# Fitting a helical minibinder to a charged and aromatic surface

The site considered here, on a DUF3800 domain-containing protein from Mycoplasmopsis cynos, mixes aromatic and aliphatic side chains with both acids and bases. A binder must cover the nonpolar groups without leaving nearby charges cut off from water and unpaired.

Target sequence: MNFKKRRDGDNAFIHILRWIGVFDKKHNNFYVISGYIFLNQSEISKAVAKYDSIEKDIRKIKKIPNKQEIKASFLRRDFKSKRRLLNSLNNYTKFAIIIKLQEVIEEIYDHKRDKQRFQDYAFSRGIKEVLLKLKNNKILNLDEIENITVNFDNRPIASSGKYDLKTSLLKELRGGKFNINWDWFIPGILKNLKNIKLNYLNSKNNYLIRASDIVANWVWYKALSKPSLEDLKDNQTLYIIKLP

Starting binder, with 64 residues in three helices: SNNEYNVTLDIVFFLRKIAKKLGDKEIADRLIKIAKRTIKAADDGNFDEILEELKEIREELEKQ

Folding the sequences together gives this model.
């Protein structure tokens, strides 16, 4: 019975993420984009409840005021609390896109527009790879996806604007003719995709944006501790994309 | 144009990984120069010449 394709199976809800660090090879070796992927609102509601429960317990134990946002930057080196938050959503699909800043073409760093364009590229490519991995693990039927909602952490817009990312992502995921010599290399993967909605949310008002921040922070520390990234591998619920 | 930029960069990085595995430093260096041109091409939206050069490099690598 495919009734869920029209309601639950037709949507992907991507909660992204905060990057860690500055997109600048002089200050950082890595830039991390992380998030969670949900297939329906019911999964989102359950994840929120689990995360809220642990976050409230941390507030109680550490006497954190309700007005204080609990993010990685606030917790700093309280790895026990960070691990509790990460583990509260252990069974939910999460991803991390790791940009190796030393391998990015130097000229990208010369202008804010080029940096933003490259970040949009990295996001688009990373999401495509995550969706392919989910298909290969039989978690997701890509042909059933008609709509994608992406919930970004509220970020400055430095390029030609939000609609450029939406249009680019739609074209890349849906596919189409590009160049006869290269059509086989980068095929579309969501042939029934109709629309992508981008929302920019404040992390203080969104549990899953804060949860994505914890994933990004955990991945970033792992990358710092072993810069070869050989220990950052896919597992049952975490998908790692390394770029370039 | 953003889509062409994305695909062109993917091709450059893909071919460069192959060239490095084969020890072909000359092709790897050519691909860095092509990547620099790809950044400039994003402003005018014309990737045709770059994509043709990438095809030629693909064919050179396939002969190895």
């Amino acid at each position: 019975m495919n009734f869920k394709k029209r309601r639950d199976g037709d949507n992907a809800f991507i909660h992204i993420l905060r990057w860690i660090g500055v997109f600048d090879k002089k200050h950082n070796n890595f830039y991390v984009i992380s998030g969670y992927i949900f297939l329906n609102q019911s999964e989102i509601s359950k994840a929120v409840a689990k995360y809220d429960s642990i976050e409230k317990d941390i507030r109680k134990i550490k006497k954190i005021p309700n007005k204080q946002e609990i993010k990685a930057s606030f917790l700093r080196r309280d790895f026990k609390s960070k691990r509790r938050l990460l583990n509260s959503l252990n069974n939910y699909t999460k991803f991390a896109i790791i940009i190796k800043l030393q391998e990015v073409i130097e000229e990208i760093y010369d202008h804010k527009r080029d940096k933003q364009r490259f970040q949009d590229y990295a996001f688009s490519r990373g999401i495509k790879e995550v969706l392919l991995k989910l298909k290969n693990n039989k978690i997701l039927n890509l042909d059933e996806i008609e709509n994608i909602t992406v919930n970004f952490d509220n970020r400055p817009i430095a390029s030609s604007g939000k609609y450029d990312l939406k249009t680019s992502l739609l074209k890349e995921l849906r596919g189409g003719k590009f160049n006869i010599n290269w059509d086989w290399f980068i095929p579309g993967i969501l042939k029934n995709l109709k629309n992508i909605k981008l929302n920019y949310l404040n992390s203080k008002n969104n549990y899953l944006i804060r949860a994505s921040d914890i994933v990004a922070n955990w991945v970033w520390y792992k990358a710092l501790s072993k810069p070869s990234l050989e220990d950052l591998k896919d597992n049952q619920t975490l998908y790692i994309i390394k770029l370039p | 144009s953003n889509n062409e930029y994305n695909v062109t960069l993917d091709i450059v990085f893909f071919l460069r990984k192959i060239a490095k595995k084969l020890g072909d430093k000359e092709i790897a260096d050519r691909l860095i120069k092509i990547a620099k041109r790809t950044i400039k091409a994003a402003d005018d939206g014309n990737f045709d010449e770059i994509l043709e050069e990438l095809k030629e490099i693909r064919e050179e690598l396939e002969k190895q």

Structures and outcomes alike are computed, so every verdict below reflects a prediction and not a measurement. Each round mutates the template, the best design so far. Residues belong to the binder unless identified as the target's.

## Round 1: A35L

A35L, in helix 2, is predicted to strengthen binding greatly. Both alanine and leucine rest against target I105, but the larger side chain plausibly fills this nonpolar contact better. Elsewhere, N6 gains contacts with target S168 and E172, while L51 loses a backbone hydrogen bond to target W182. This variant becomes the template.

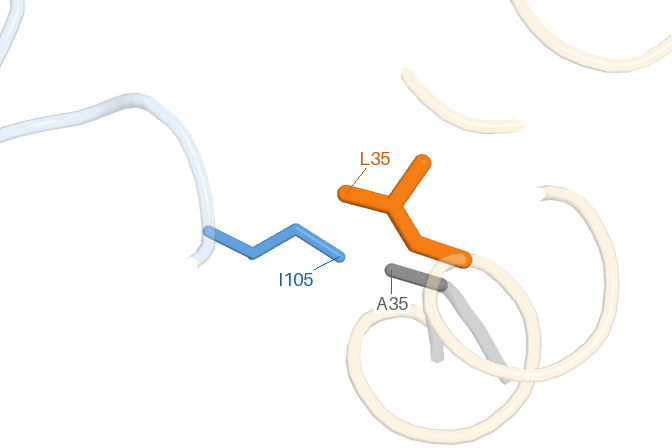
A35L beside target I105, with the old side chain gray, the new one orange and target residues blue. These views use one predicted model apiece and draw its polar contacts as dashes; some don't hold up in repeat predictions, and the text doesn't count them.

## Round 2: K36H and R58L

K36H with R58L gives a far poorer predicted binder. In the template, K36 in helix 2 touches target E107, and R58 in helix 3 lies against target W184. The variant cannot be placed reliably on the target, and neither mutation can be blamed individually.

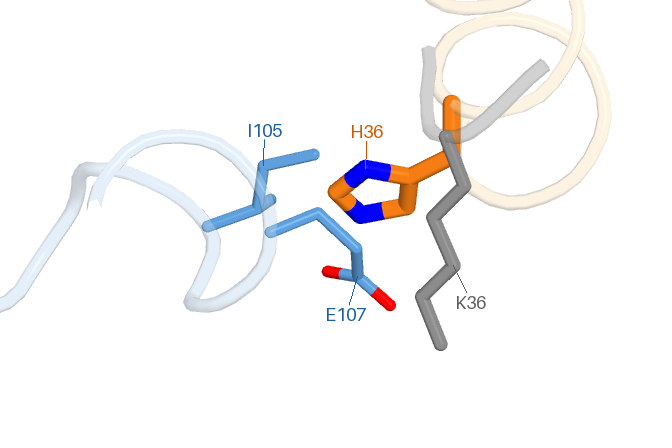
K36H near target I105 and E107, with the variant superimposed on the template's pose.

## Round 3: N6E

In helix 1, N6E is predicted to weaken binding sharply. Asparagine hydrogen-bonds to target S168 and E172. Glutamate stays against target Y121 but gives up those bonds and brings a negative charge near target E172. In this template, repulsion without a compensating hydrogen bond may explain the cost.

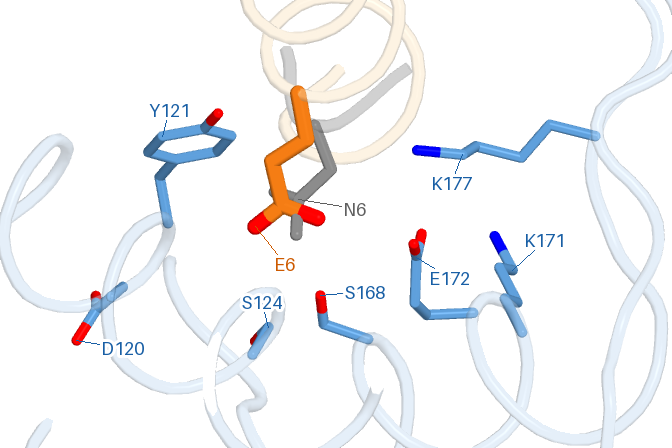
N6E among target Y121, S168, E172 and their neighbours.

## Round 4: D44Y

D44Y is predicted to be harmful. Neither side chain at this helix 2 position touches the target consistently. N6 loses its packing against target E172, but the contacts offer no direct explanation.

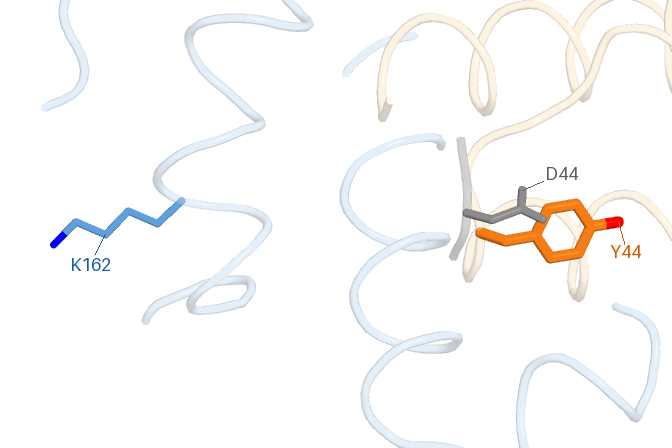
D44Y shown with target K162.

## Round 5: E62Y

The helix 3 mutation E62Y is predicted to weaken binding greatly. Neither residue has a stable target partner, yet N6 loses hydrogen bonds to target E172 and the target S168 backbone, suggesting an indirect effect.

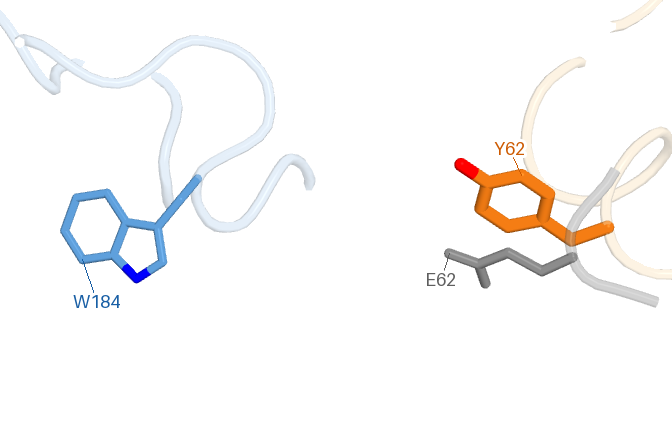
E62Y shown with target W184.

## Round 6: N3D and G45W

Together, N3D and G45W are predicted to be very harmful. In helix 1, D3 keeps asparagine's contact with target K171 and adds a salt bridge, while loop position 45 remains unengaged. N6 again loses hydrogen bonds. The new charge pair evidently cannot offset the cost, whichever mutation causes it.

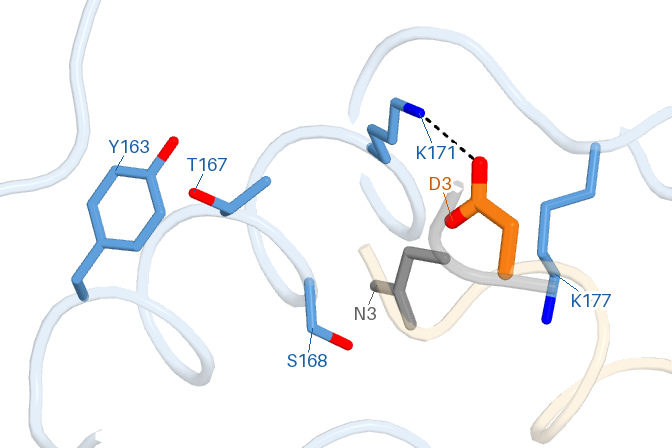
N3D near target T167, S168 and K171.

## Round 7: N3F

N3F is predicted to leave binding about unchanged. The ring retains contact with target K171 and reaches target E172, while N6 loses its bond to the target S168 backbone. Gain and loss may cancel, and the template stands.

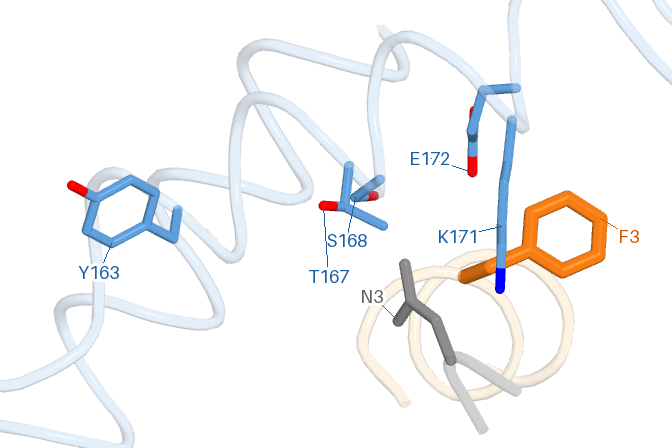
N3F beside target K171 and E172.

## Round 8: F47D and R58K

The variant carrying F47D and R58K is a much poorer predicted binder. Beforehand, loop residue F47 has no persistent target contact and R58 meets target W184; afterwards, no dependable bound arrangement emerges. As in round 2, R58 is replaced, which hints at a role for arginine without isolating it.

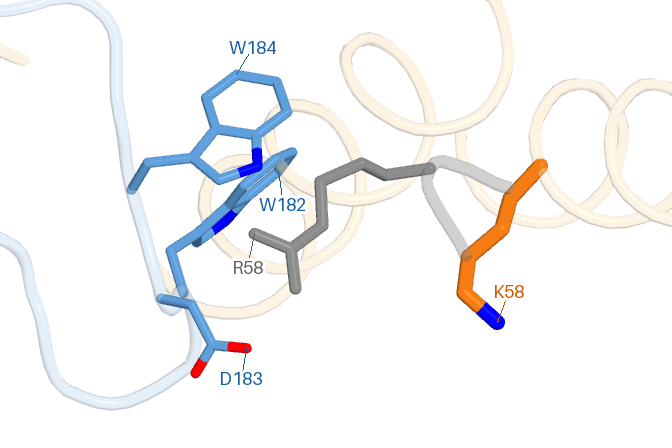
R58K near target W182, D183 and W184, with the variant overlaid on the template's pose.

## Round 9: N3R

N3R is predicted to be harmless but no real help. Arginine keeps the contact with target K171 and hydrogen-bonds to the backbone of target G176 and K177. N6 loses contacts with target S168 and E172, perhaps offsetting this. The template keeps N3.

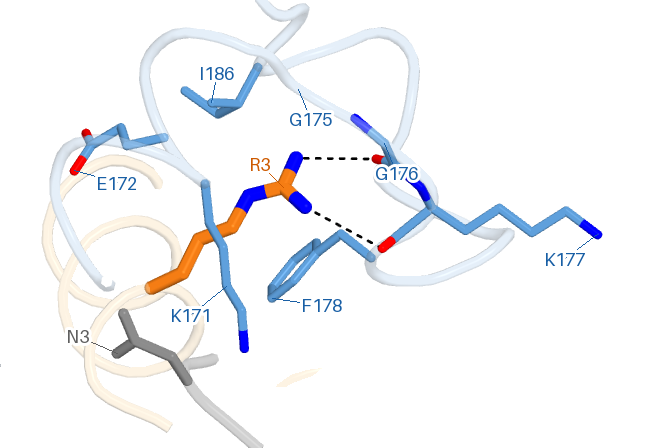
N3R alongside target K171, G175, G176 and K177.

## Round 10: D10E and I39V

D10E and I39V are jointly predicted to weaken binding. The longer acid in helix 1 moves its salt bridge from target R125 to target K128 and loses a hydrogen bond to target Y121. In helix 2, valine retains target I108 and D114 as partners and adds target E107. Aspartate's shorter reach may fit better, though either mutation could be responsible.

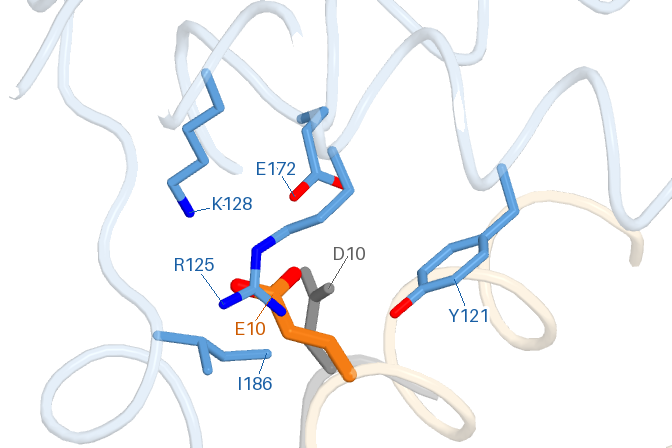
D10E among target Y121, R125, K128, E172 and I186.

## Round 11: F47W

Predicted binding is essentially the same with F47W. Neither aromatic residue steadily engages the target from this loop. Y5 gains contact with target Y121 as I39 loses target D114, and the mutation is not retained.

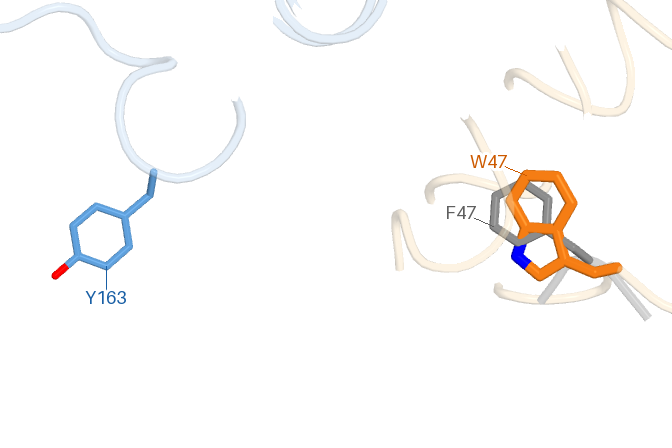
F47W shown with target Y163.

## Round 12: N3D and E4F

Combining N3D with E4F in helix 1 is predicted to weaken binding severely. D3 again pairs with target K171, but F4 only grazes target F178, against which glutamate rests in the template. L9 also loses target F118. Both variants containing N3D fare badly, although neither tests it alone.

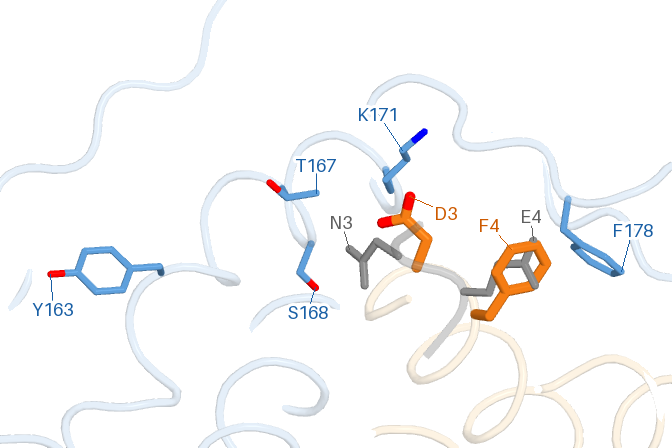
N3D and E4F near target K171 and F178.

## Round 13: N2Q and I18K

N2Q and I18K, both in helix 1, are predicted to be helpful together. Whereas N2 merely brushes target Y163, Q2 hydrogen-bonds to the target R117 backbone and lies against target S168, to which N6 no longer bonds. Position 18 has no regular target partner either way. Glutamine's reach is a plausible but unproven cause, and both mutations join A35L in the template.

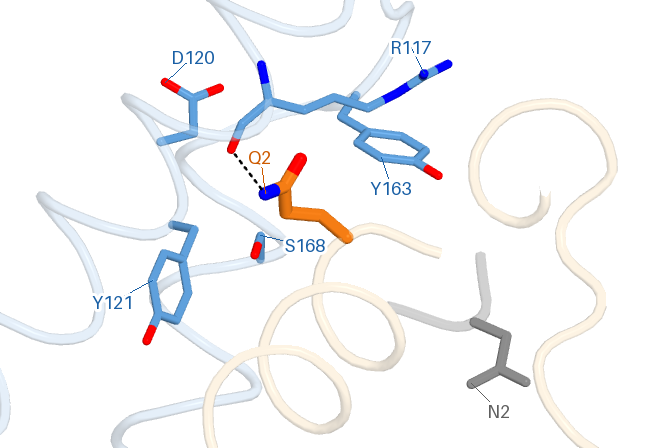
N2Q near target R117, Y163 and S168, with the previous binder overlaid on the new pose.

## Round 14: N6E

On this template, N6E is predicted to be roughly neutral. Glutamate again trades a hydrogen bond to target E172 for neighbouring like charges. Here, however, it gains a bond to target S168, whereas in round 3 it loses that partner. Its cost therefore seems to depend on the surrounding network. The template keeps N6.

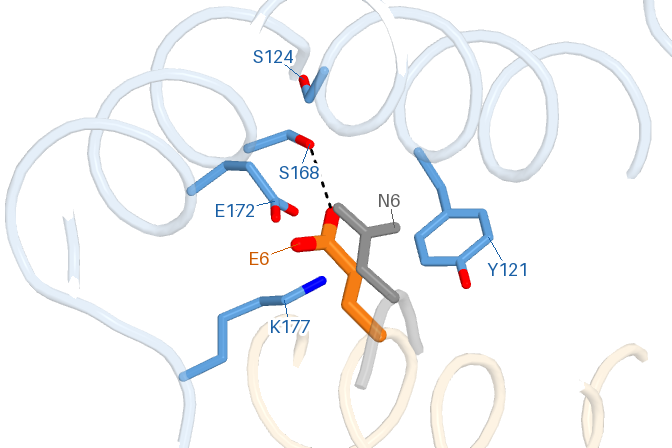
N6E amid target Y121, S124, S168, E172 and K177.

## Round 15: Q2M and F13M

Q2M plus F13M makes a poorer predicted binder. M2 spreads over target R117, D120, Y121 and S168 but loses glutamine's hydrogen bond. Further along helix 1, M13 keeps target P244 while surrendering phenylalanine's contacts with target F118 and Y121. Either the lost bond or the lost aromatic packing could matter.

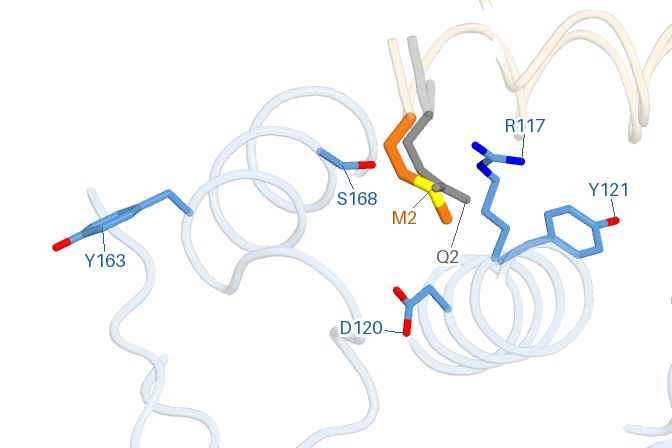
Q2M among target R117, D120, Y121, Y163 and S168.

## Round 16: K17V and D43Q

K17V with D43Q is predicted to be highly harmful. In helix 1, K17 skims target P244, whereas V17 meets target R125 as the binder shifts. In helix 2, neutral Q43 forfeits aspartate's salt bridges to target R113 and R117. Losing that anchor is a likely cause, though K17V may contribute.

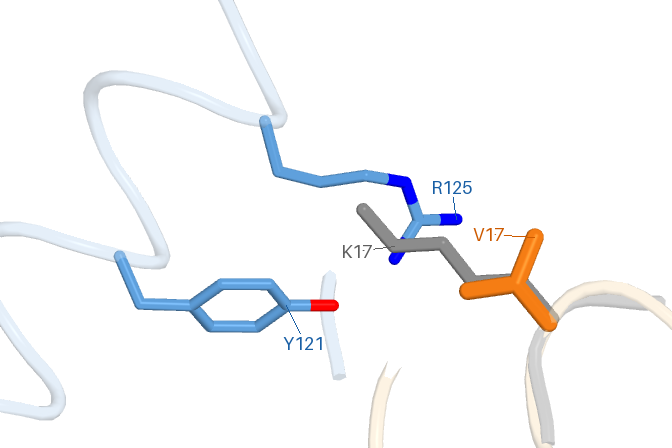
K17V near target Y121 and R125, with the previous binder superimposed on the new pose.

## Round 17: L54F

L54F, in helix 3, is predicted to weaken binding. Both side chains make only glancing contact with target W182. L51 and R58 gain contacts with target tryptophans, while I39 loses target I105 and D114, so the bulkier ring may act by disturbing the helical bundle.

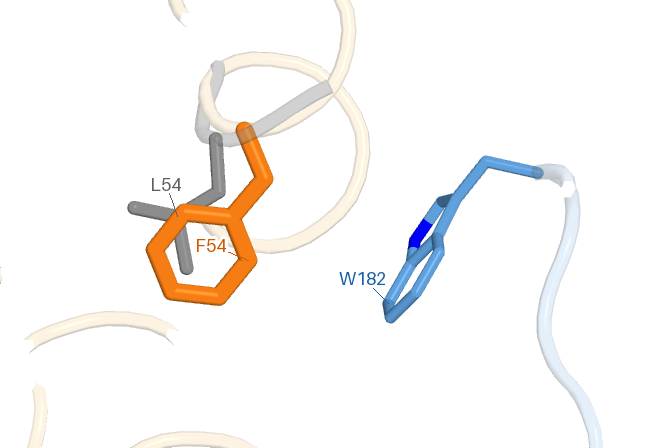
L54F beside target W182.

## Round 18: K36G

K36G is predicted to strengthen binding. Lysine's salt bridge to target E107 disappears, and glycine only lightly touches target I105 and I108. The binder repositions: S1 bonds through its backbone to target Y163, and Q2 switches from the backbone of target R117 to that of target D164. Removing the long side chain may let helix 2 settle more favourably. The mutation is retained.

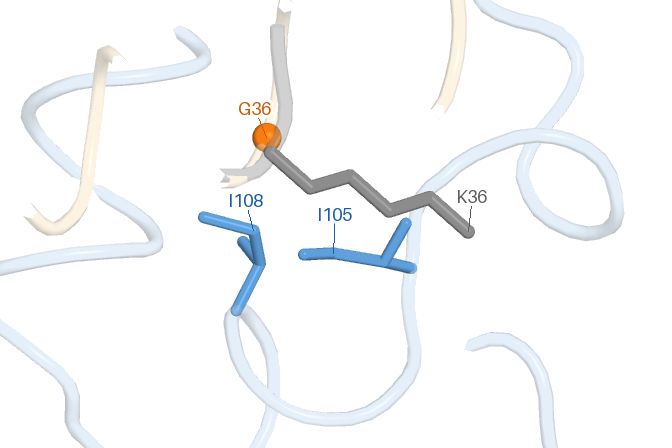
K36G near target I105 and I108, with the previous binder overlaid on the new pose.

## The design with N2Q, I18K, A35L and K36G

The round 18 variant is the best overall, a far better predicted binder than the starting design, with a confidently modelled interface.

Final sequence: SQNEYNVTLDIVFFLRKKAKKLGDKEIADRLIKILGRTIKAADDGNFDEILEELKEIREELEKQ

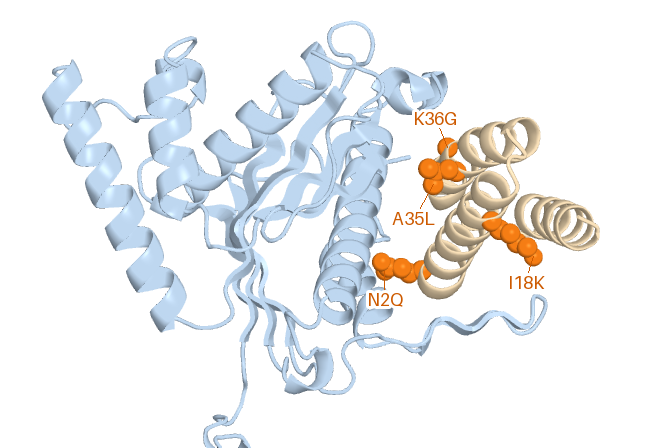
The whole final complex, with the target pale blue, the binder pale orange and side chains that differ from the start as orange spheres.

On helix 2, the predictions favour leucine over alanine at position 35, where it finally meets target F118 and Y121, and glycine over lysine at position 36. These are the only gains traced to single mutations. I39 covers target I108 and F118, while acidic D43 pairs with target R113 and R117.

On helix 1, they favour hydrogen-bonding side chains at positions 2 and 6, near target S168, and aspartate at position 10, facing target R125. Nonpolar V7, I11 and F14 gather around target W184, while L9 meets target Y121 and F13 meets target R125 and E129. Helix 3 surrounds target W182 with L51, L54, K55 and R58.

Position 3 tolerates phenylalanine or arginine, and position 47 tryptophan, without predicted benefit. The predictions disfavour tyrosine at 44 or 62, phenylalanine at 54 and, depending on the template, glutamate at 6. Paired mutations argue more tentatively against aspartate at 3 and against replacing D10, F13, D43 or R58. Overall, they favour well-fitted nonpolar packing flanked by matched charges and hydrogen bonds.